Scientist: The target is a bacterial YchJ family protein, possibly just one domain of it: MTNHCYCGNNGSFAQCCEPLIRTAKKPLTPEQLMRSRYSAYSTGNAQYLLDTLAPEKRQLDEKAKIQQTIDSTKWIGLKIVSTEFDDSKPNQGSVEFVAFYQENGIQQLHECSRFIKQDSHWFYLDGEHLPPIKIGRNDRCFCNSGKKYKKCHGN

The starting minibinder has 85 residues: MVEILDADVKLKSDFRDRPYFRLRVRYRDDEGEEVRRFIYHVEERSFMGYLPNARAARRFERLLRERRGELLYLVGREYERELRR

Co-folded model of the target and the binder:
Amino acid sequence: MTNHCYCGNNGSFAQCCEPLIRTAKKPLTPEQLMRSRYSAYSTGNAQYLLDTLAPEKRQLDEKAKIQQTIDSTKWIGLKIVSTEFDDSKPNQGSVEFVAFYQENGIQQLHECSRFIKQDSHWFYLDGEHLPPIKIGRNDRCFCNSGKKYKKCHGN
Amino acid sequence: MVEILDADVKLKSDFRDRPYFRLRVRYRDDEGEEVRRFIYHVEERSFMGYLPNARAARRFERLLRERRGELLYLVGREYERELRR
Repeated sequence: MTNHCYCGNNGSFAQCCEPLIRTAKKPLTPEQLMRSRYSAYSTGNAQYLLDTLAPEKRQLDEKAKIQQTIDSTKWIGLKIVSTEFDDSKPNQGSVEFVAFYQENGIQQLHECSRFIKQDSHWFYLDGEHLPPIKIGRNDRCFCNSGKKYKKCHGN
Repeated sequence: MVEILDADVKLKSDFRDRPYFRLRVRYRDDEGEEVRRFIYHVEERSFMGYLPNARAARRFERLLRERRGELLYLVGREYERELRR
């Protein structure tokens, strides 16, 4: 547990997402960017989220909207389902993921997100929602505890 | 009255390593043309959609009711394609 980043990768936050959020280091892939954006939501870094949103998607009040999401949402886990890359479009990619949050019980944001590379930097474009993935009582919990769901977050 | 115009179907493994099919279907009904993403749970043998409001829920239910056989055919075709991979 203690050796996982907020994004669920092995290794601490300092070894995984923190350098991308707090230094000039840049994500090299859509998945790395997606994971770092999740960690930024979890640690409250609205500026990183604005800076990694595609410039053409930024509205005048975008940072304030991001901050409201940070303030109102308790993120409790992330699972990457798949990544997709079309060799004919090397500056585009997609990441399908489930982000878990607490809101009157366990909730899921299941999304297939699109990413674009501009000037050698990856940006988040937008995403499409998908339905929640059913977690059976005897499935492993999403939190990487190694426990069954019924004995962990599904209690 | 529901007509499927186009479909993209992909076999996936979720974070529990359980199979599902992700569908993106462009269809037409009496309210017009729409694109909808949903999934087919292999173990549950059921379709599930993201349904943000009552209108979306009614349109999805109608699509499933009127075109279930065609949707299952599309799922089965993708499964066979994956077996040959």

Where do they meet?

Colleague: The binder's strands and loops lie against target strands bearing Val81, Glu84, Glu96, Phe100 and Glu128, and along a loop stretch from Leu130 to Phe142. The site mixes acidic groups with nonpolar patches and a few lysines. All structures and binding outcomes here are predictions from a modeled interface, with nothing measured.

Scientist: Each step is compared with the parent sequence, the best design so far. What does binder Arg18 to Asp do?

Colleague: It is predicted to diminish binding sharply. Arg18 forms a salt bridge with the target's Asp139, and the variant has no reliable bound arrangement. Facing one acid with another probably turns attraction into repulsion.

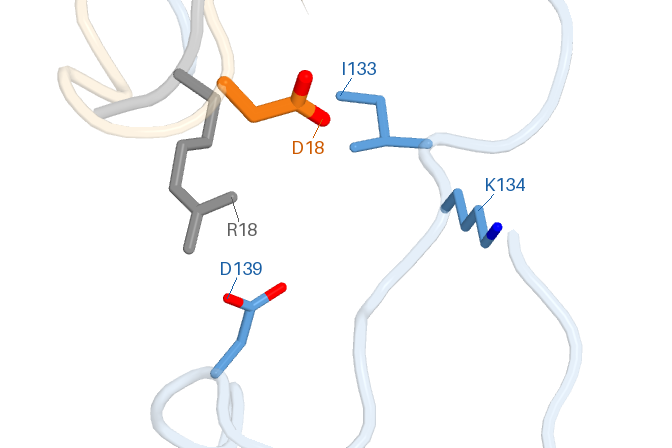
Arg18 to Asp, overlaid on the parent's pose, with the old side chain gray, the new one orange, and target Ile133, Lys134 and Asp139 blue. Throughout, dashed lines are the polar contacts of just the one model drawn; the text goes by what most predictions agree on, which may be fewer bonds.

Scientist: And binder Lys12 to Ser?

Colleague: Computed binding goes far down. Lys12 rests against the target's Ser82, hydrogen-bonds to it and pairs with Glu84. The variant's placement is uncertain, but serine lacks the charge and probably the reach for that job.

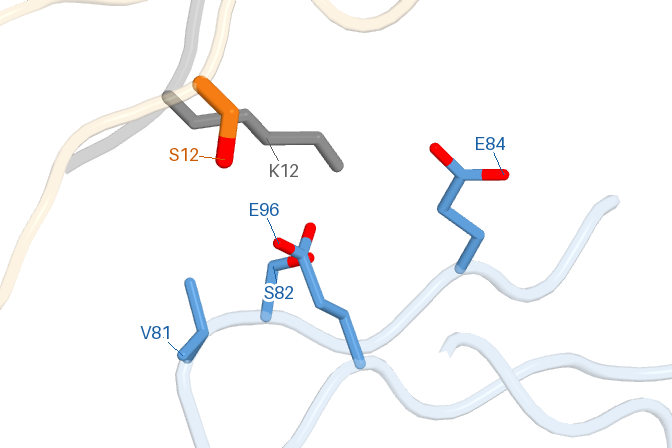
Lys12 to Ser, near target Ser82, Glu84 and Glu96.

Scientist: What about binder Asp14 to Asn?

Colleague: That design is much less likely to bind, by the model. Asp14 lies against the target's Ile133, and with asparagine no dependable complex emerges. That contact doesn't explain why so small a swap costs so much.

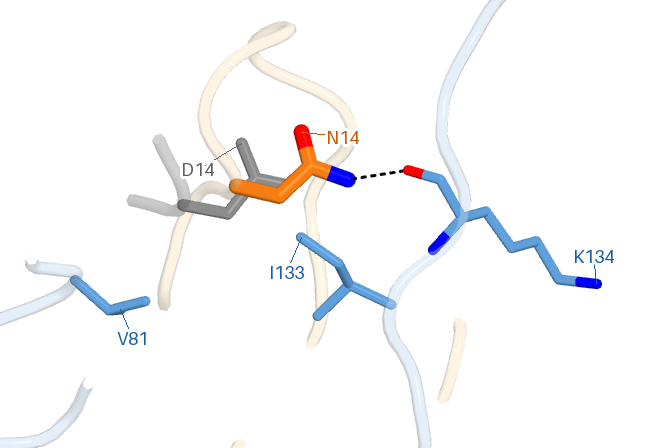
Asp14 to Asn, beside target Val81, Ile133 and Lys134.

Scientist: How does Glu44 to Lys fare, in a binder loop?

Colleague: It is predicted to impair binding severely. Glu44 makes a salt bridge with the target's Lys134. The model cannot place the variant with confidence, plausibly because the lysines repel each other.

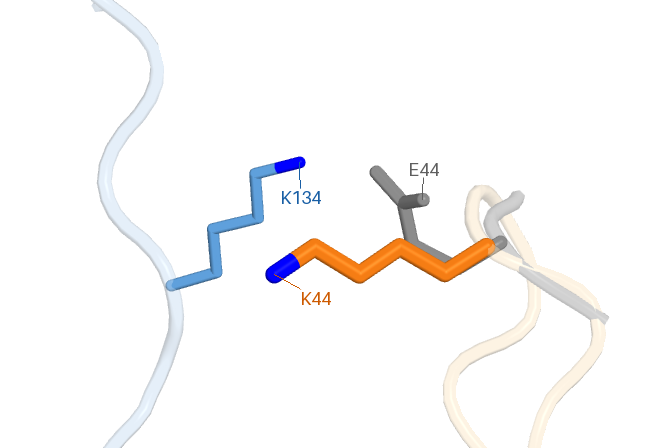
Glu44 to Lys, overlaid on the parent's pose beside target Lys134.

Scientist: Suppose the swap is binder Asp14 to Met.

Colleague: Computed binding is about unchanged, so the parent sequence stays. Methionine keeps the contact with the target's Ile133 and also reaches Lys79, Val81, Val98 and Phe100. Meanwhile binder Phe15 trades target Lys79 for Asp139, and binder Asp17 comes close to that same acid. These shifts may cancel the added packing.

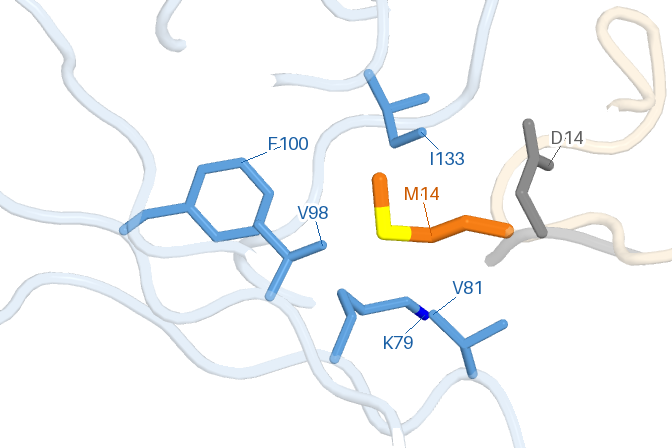
Asp14 to Met, among target Lys79, Val81, Val98, Phe100 and Ile133.

Scientist: What if one step combines binder Asp14 to Ser, Phe15 to Tyr and Tyr20 to His?

Colleague: Computed binding drops steeply, leaving no trustworthy pose. In the parent, Asp14 meets target Ile133, while Phe15 nestles among target Lys79, Val98, Phe100, Ile133 and Ile135. Tyr20 touches target Val81 and hydrogen-bonds to Glu96. A hydroxyl may suit Phe15's greasy surroundings poorly, and histidine may fall short of Glu96, but no single swap can be blamed.

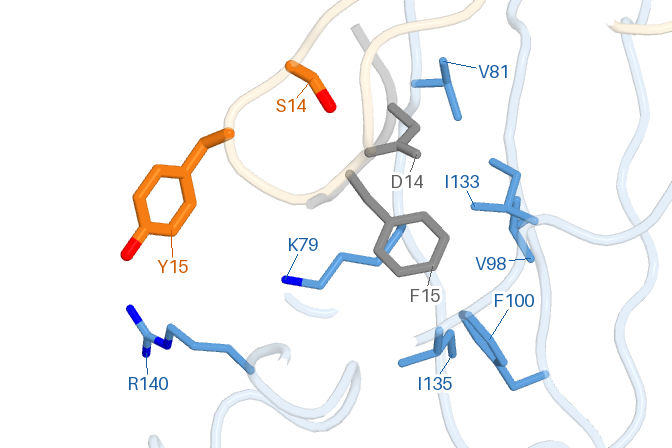
Phe15 to Tyr and Asp14 to Ser, overlaid on the parent's pose near target Val98, Phe100, Ile133 and Ile135.

Scientist: And binder Tyr20 to Asn, alone?

Colleague: This is predicted to diminish binding greatly, and the bound geometry becomes unclear. Asparagine can hydrogen-bond, but is probably too short to reach the target's Glu96 or cover Val81 as tyrosine does.

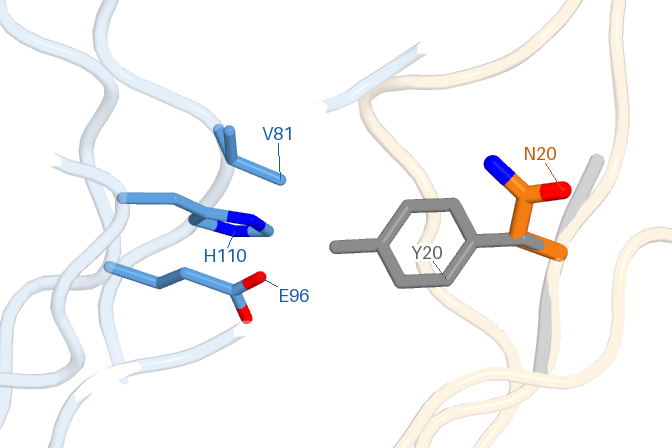
Tyr20 to Asn, overlaid on the parent's pose with target Val81, Glu96 and His110.

Scientist: What comes of binder Phe15 to Met, Ile39 to Ala and Tyr50 to Gly together?

Colleague: By the model, binding is far less likely, and no convincing complex forms. Besides Phe15's ring, the step removes bulk where Ile39 meets target Pro131 and where Tyr50 meets target His129 and Leu130. Lost nonpolar packing is a likely cause, though the swaps can't be separated.

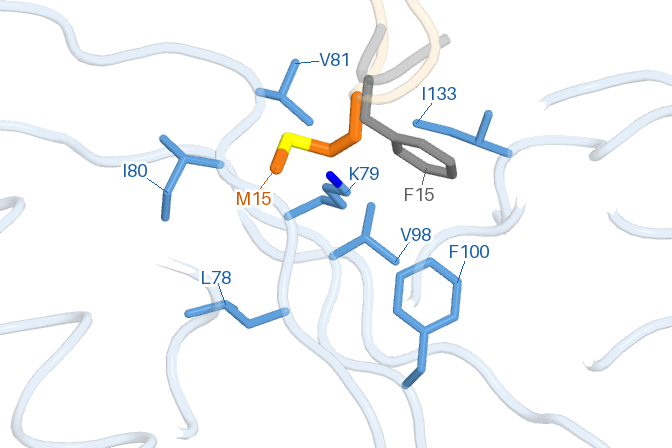
Phe15 to Met, overlaid on the parent's pose near target Lys79, Val98, Phe100 and Ile133.

Scientist: How about Arg37 to Tyr, on the binder's third strand?

Colleague: It is predicted to boost binding strongly, and this variant becomes the parent sequence. Arg37 lies against the target's Glu128 and Leu130, with a salt bridge to Glu128. Tyrosine gives up the bridge, keeps the packing and adds target Cys112, while binder Lys10 settles against target Glu84. A flat, fairly rigid ring seems to suit this patch better than a flexible charged chain.

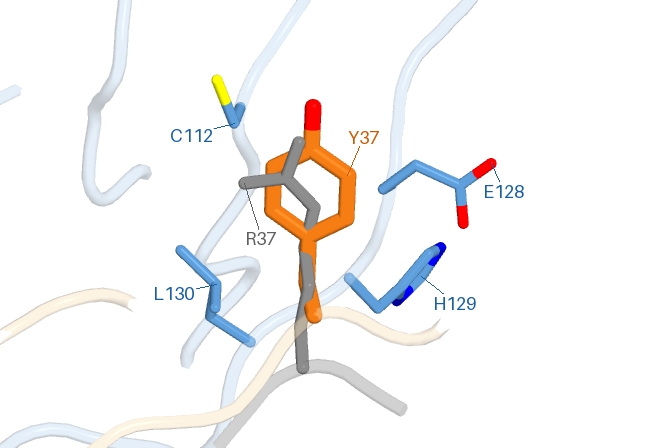
Arg37 to Tyr, with target Cys112, Glu128 and Leu130.

Scientist: With Tyr37 in place, what does binder Asp14 to Thr do?

Colleague: Computed binding holds about level, and the swap isn't kept. Threonine touches target Val81 as well as Ile133, and binder Arg18 gains contact with target Lys134 and Gly136. However, binder Arg16 loses its hydrogen bond to the Lys134 backbone and its packing against target Asp139. Gains and losses appear to balance.

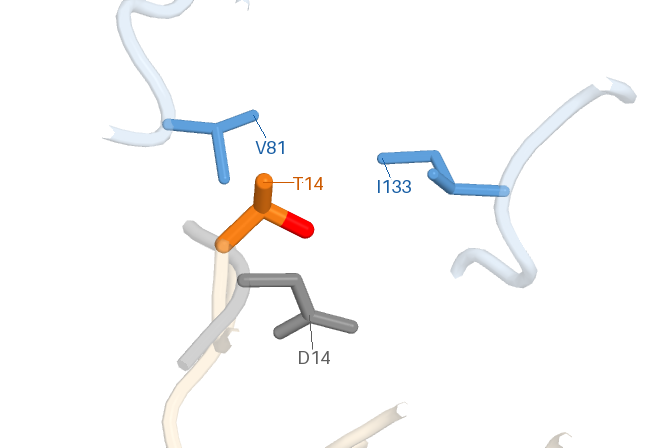
Asp14 to Thr, beside target Val81 and Ile133.

Scientist: And Arg22 to Lys, on the binder's second strand?

Colleague: The swap is predicted to impair binding heavily. Arg22 bridges the target's Glu84 and Glu96 while leaning on Leu130, and the lysine variant has no well-defined placement. Since the charge is unchanged, arginine's broad, forked tip may be what spans those acids.

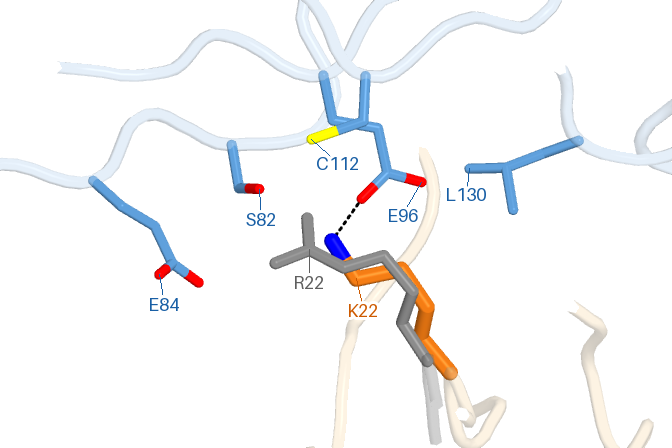
Arg22 to Lys, near target Glu84, Glu96 and Leu130.

Scientist: What happens with binder Tyr20 to Arg?

Colleague: Computed binding goes down a long way. Tyr20 hydrogen-bonds to the target's Glu96, and although arginine could in principle pair with that acid, the model finds no credible fit. Taken with the asparagine result, this suggests the ring's shape matters alongside its polar tip.

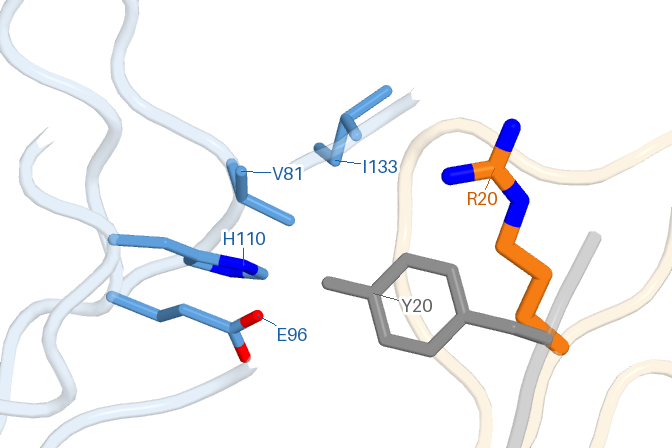
Tyr20 to Arg, overlaid on the parent's pose with target Val81, Glu96 and His110.

Scientist: And binder Phe15 to Arg?

Colleague: That makes binding much less likely, by the model, with the pose left in doubt. Phe15 sits against the target's Lys79, Phe100, Ile133 and Ile135. A positive charge is probably unwelcome among nonpolar groups and next to a lysine.

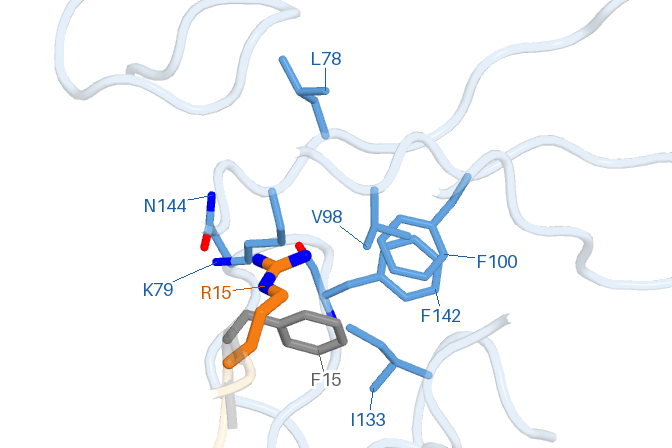
Phe15 to Arg, overlaid on the parent's pose near target Lys79, Phe100, Ile133 and Phe142.

Scientist: What does binder Ile39 to Phe give?

Colleague: A large fall in computed binding. Ile39 rests on the target's Pro131, and the variant cannot be positioned reliably. Phenylalanine is also nonpolar, so its size or shape is the likelier problem.

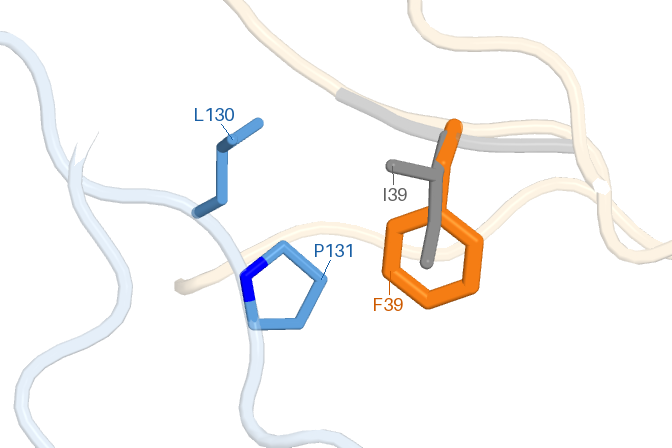
Ile39 to Phe, overlaid on the parent's pose beside target Leu130 and Pro131.

Scientist: How does binder Phe15 to Glu compare with the parent?

Colleague: It is predicted to diminish binding. Glutamate makes no lasting contact with the patch the ring occupied. Nearby, binder Asp14 leaves target Ile133, and binder Arg16 loses its hydrogen bond to the target's Lys134 backbone. New salt bridges, from binder Lys12 to target Glu96 and binder Asp17 to target Lys79, apparently don't make up the difference. Phe15 may anchor its whole loop.

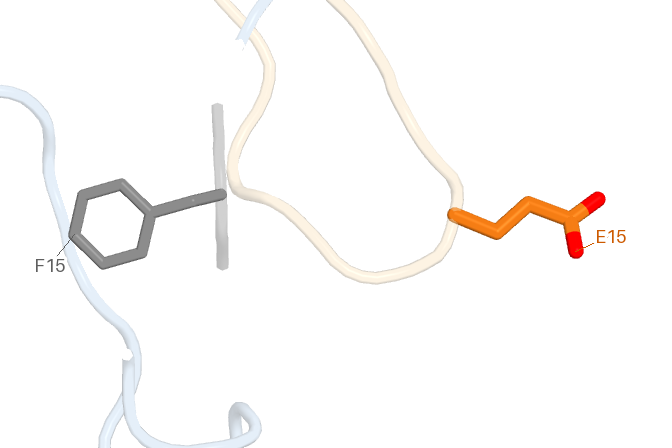
Phe15 to Glu, with the old binder overlaid on the new pose and no target residue near enough to draw.

Scientist: What about Gly49 to Ala, in a binder loop?

Colleague: Computed binding goes up, and Ala49 joins the parent sequence. Either residue only grazes the target's Pro131, so the contacts don't explain the gain. Alanine may help by making the loop less flexible.

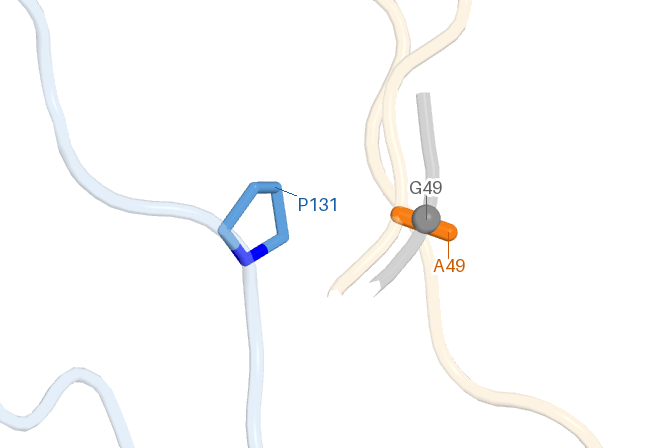
Gly49 to Ala, beside target Pro131.

Scientist: And binder His41 to Arg, Met48 to Ser and Ala56 to Arg in one step?

Colleague: Together they are predicted to improve binding, and all are carried forward. His41 has no persistent target contact, whereas Arg41 hydrogen-bonds to the target's Pro132 backbone and lies along Lys134. Ser48 touches target Pro131 as methionine does, and position 56, in the binder's helix, has no stable contact either way. Binder Tyr20 also gains packing and a hydrogen bond with target His110. Arg41's reach is a plausible contributor, but this step doesn't isolate it.

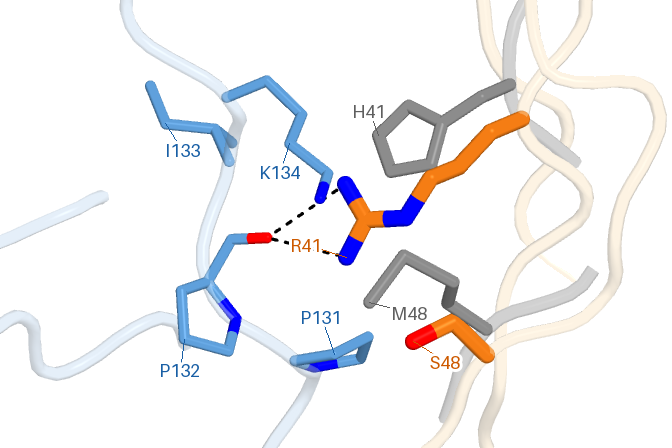
His41 to Arg and Met48 to Ser, along target Pro131, Pro132, Ile133 and Lys134.

Scientist: What follows from binder Tyr50 to Ile?

Colleague: The design is less likely to bind, by the model. Isoleucine retains the target's His129 and Leu130 and adds Pro131. Farther away, though, binder Lys12 switches from target Glu84 to Glu96, binder Asp8 approaches the like-charged Glu84, and binder Asp14 loses target Ile133. The swap may shift how the whole binder sits.

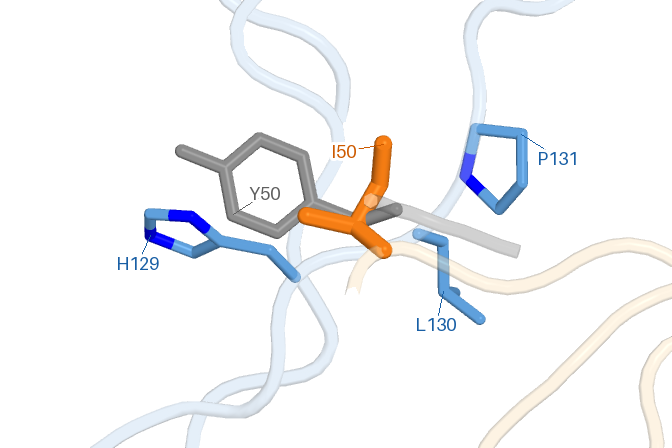
Tyr50 to Ile, with target His129, Leu130 and Pro131.

Scientist: And binder Arg18 to Lys, Arg41 to Tyr and Tyr50 to Gln together?

Colleague: They are predicted to impair binding greatly. Lys18 doesn't hold the salt bridge to target Asp139, and Tyr41 merely brushes the target loop, without the hydrogen bond to Pro132. Gln50 still meets target His129 and Leu130. Losing the arginines' grip on the loop may be responsible, though each swap's share is unknown.

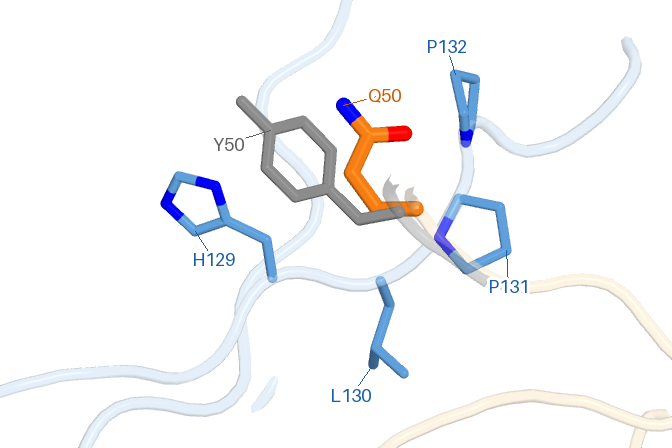
Tyr50 to Gln, near target His129, Leu130, Pro131 and Pro132.

Scientist: Which design comes out best overall?

Colleague: The one carrying Arg37 to Tyr, His41 to Arg, Met48 to Ser, Gly49 to Ala and Ala56 to Arg. Its computed binding is far above the start's, and its interface is modeled with confidence. Its sequence is: MVEILDADVKLKSDFRDRPYFRLRVRYRDDEGEEVRYFIYRVEERSFSAYLPNARRARRFERLLRERRGELLYLVGREYERELRR

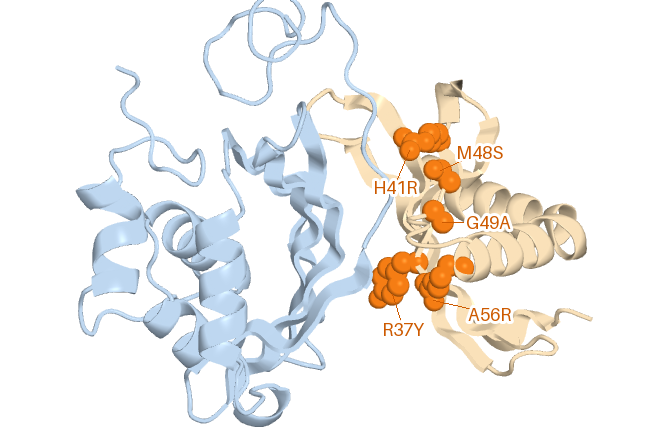
The whole final complex, with the target pale blue, the binder pale orange and side chains that differ from the start as orange spheres.

Scientist: So what does this target want from a binder?

Colleague: The predictions favor long, complementary charges: binder Lys12 and Arg22 at the target's Glu84 and Glu96 patch, binder Arg18 at target Asp139, and an acid at binder position 44 near target Lys134. They also favor binder aromatics, with Phe15 by target Phe100 and Ile133, Tyr20 at Glu96 and His110, Tyr37 over Cys112 and Glu128, and Tyr50 against His129 and Leu130. Along the target's prolines, they prefer binder Ile39 and Ala49, plus Arg41 in combination with Ser48 and Arg56.

They disfavor reversing those charges, shortening Lys12, putting a charge at position 15, enlarging Ile39 to phenylalanine or removing the tyrosine rings. Similar chemistry is no guarantee: lysine can't stand in for Arg22 in the model, and binder position 14 tolerates methionine or threonine but not asparagine. Extra contact at one position seems to help only when the rest of the interface stays seated.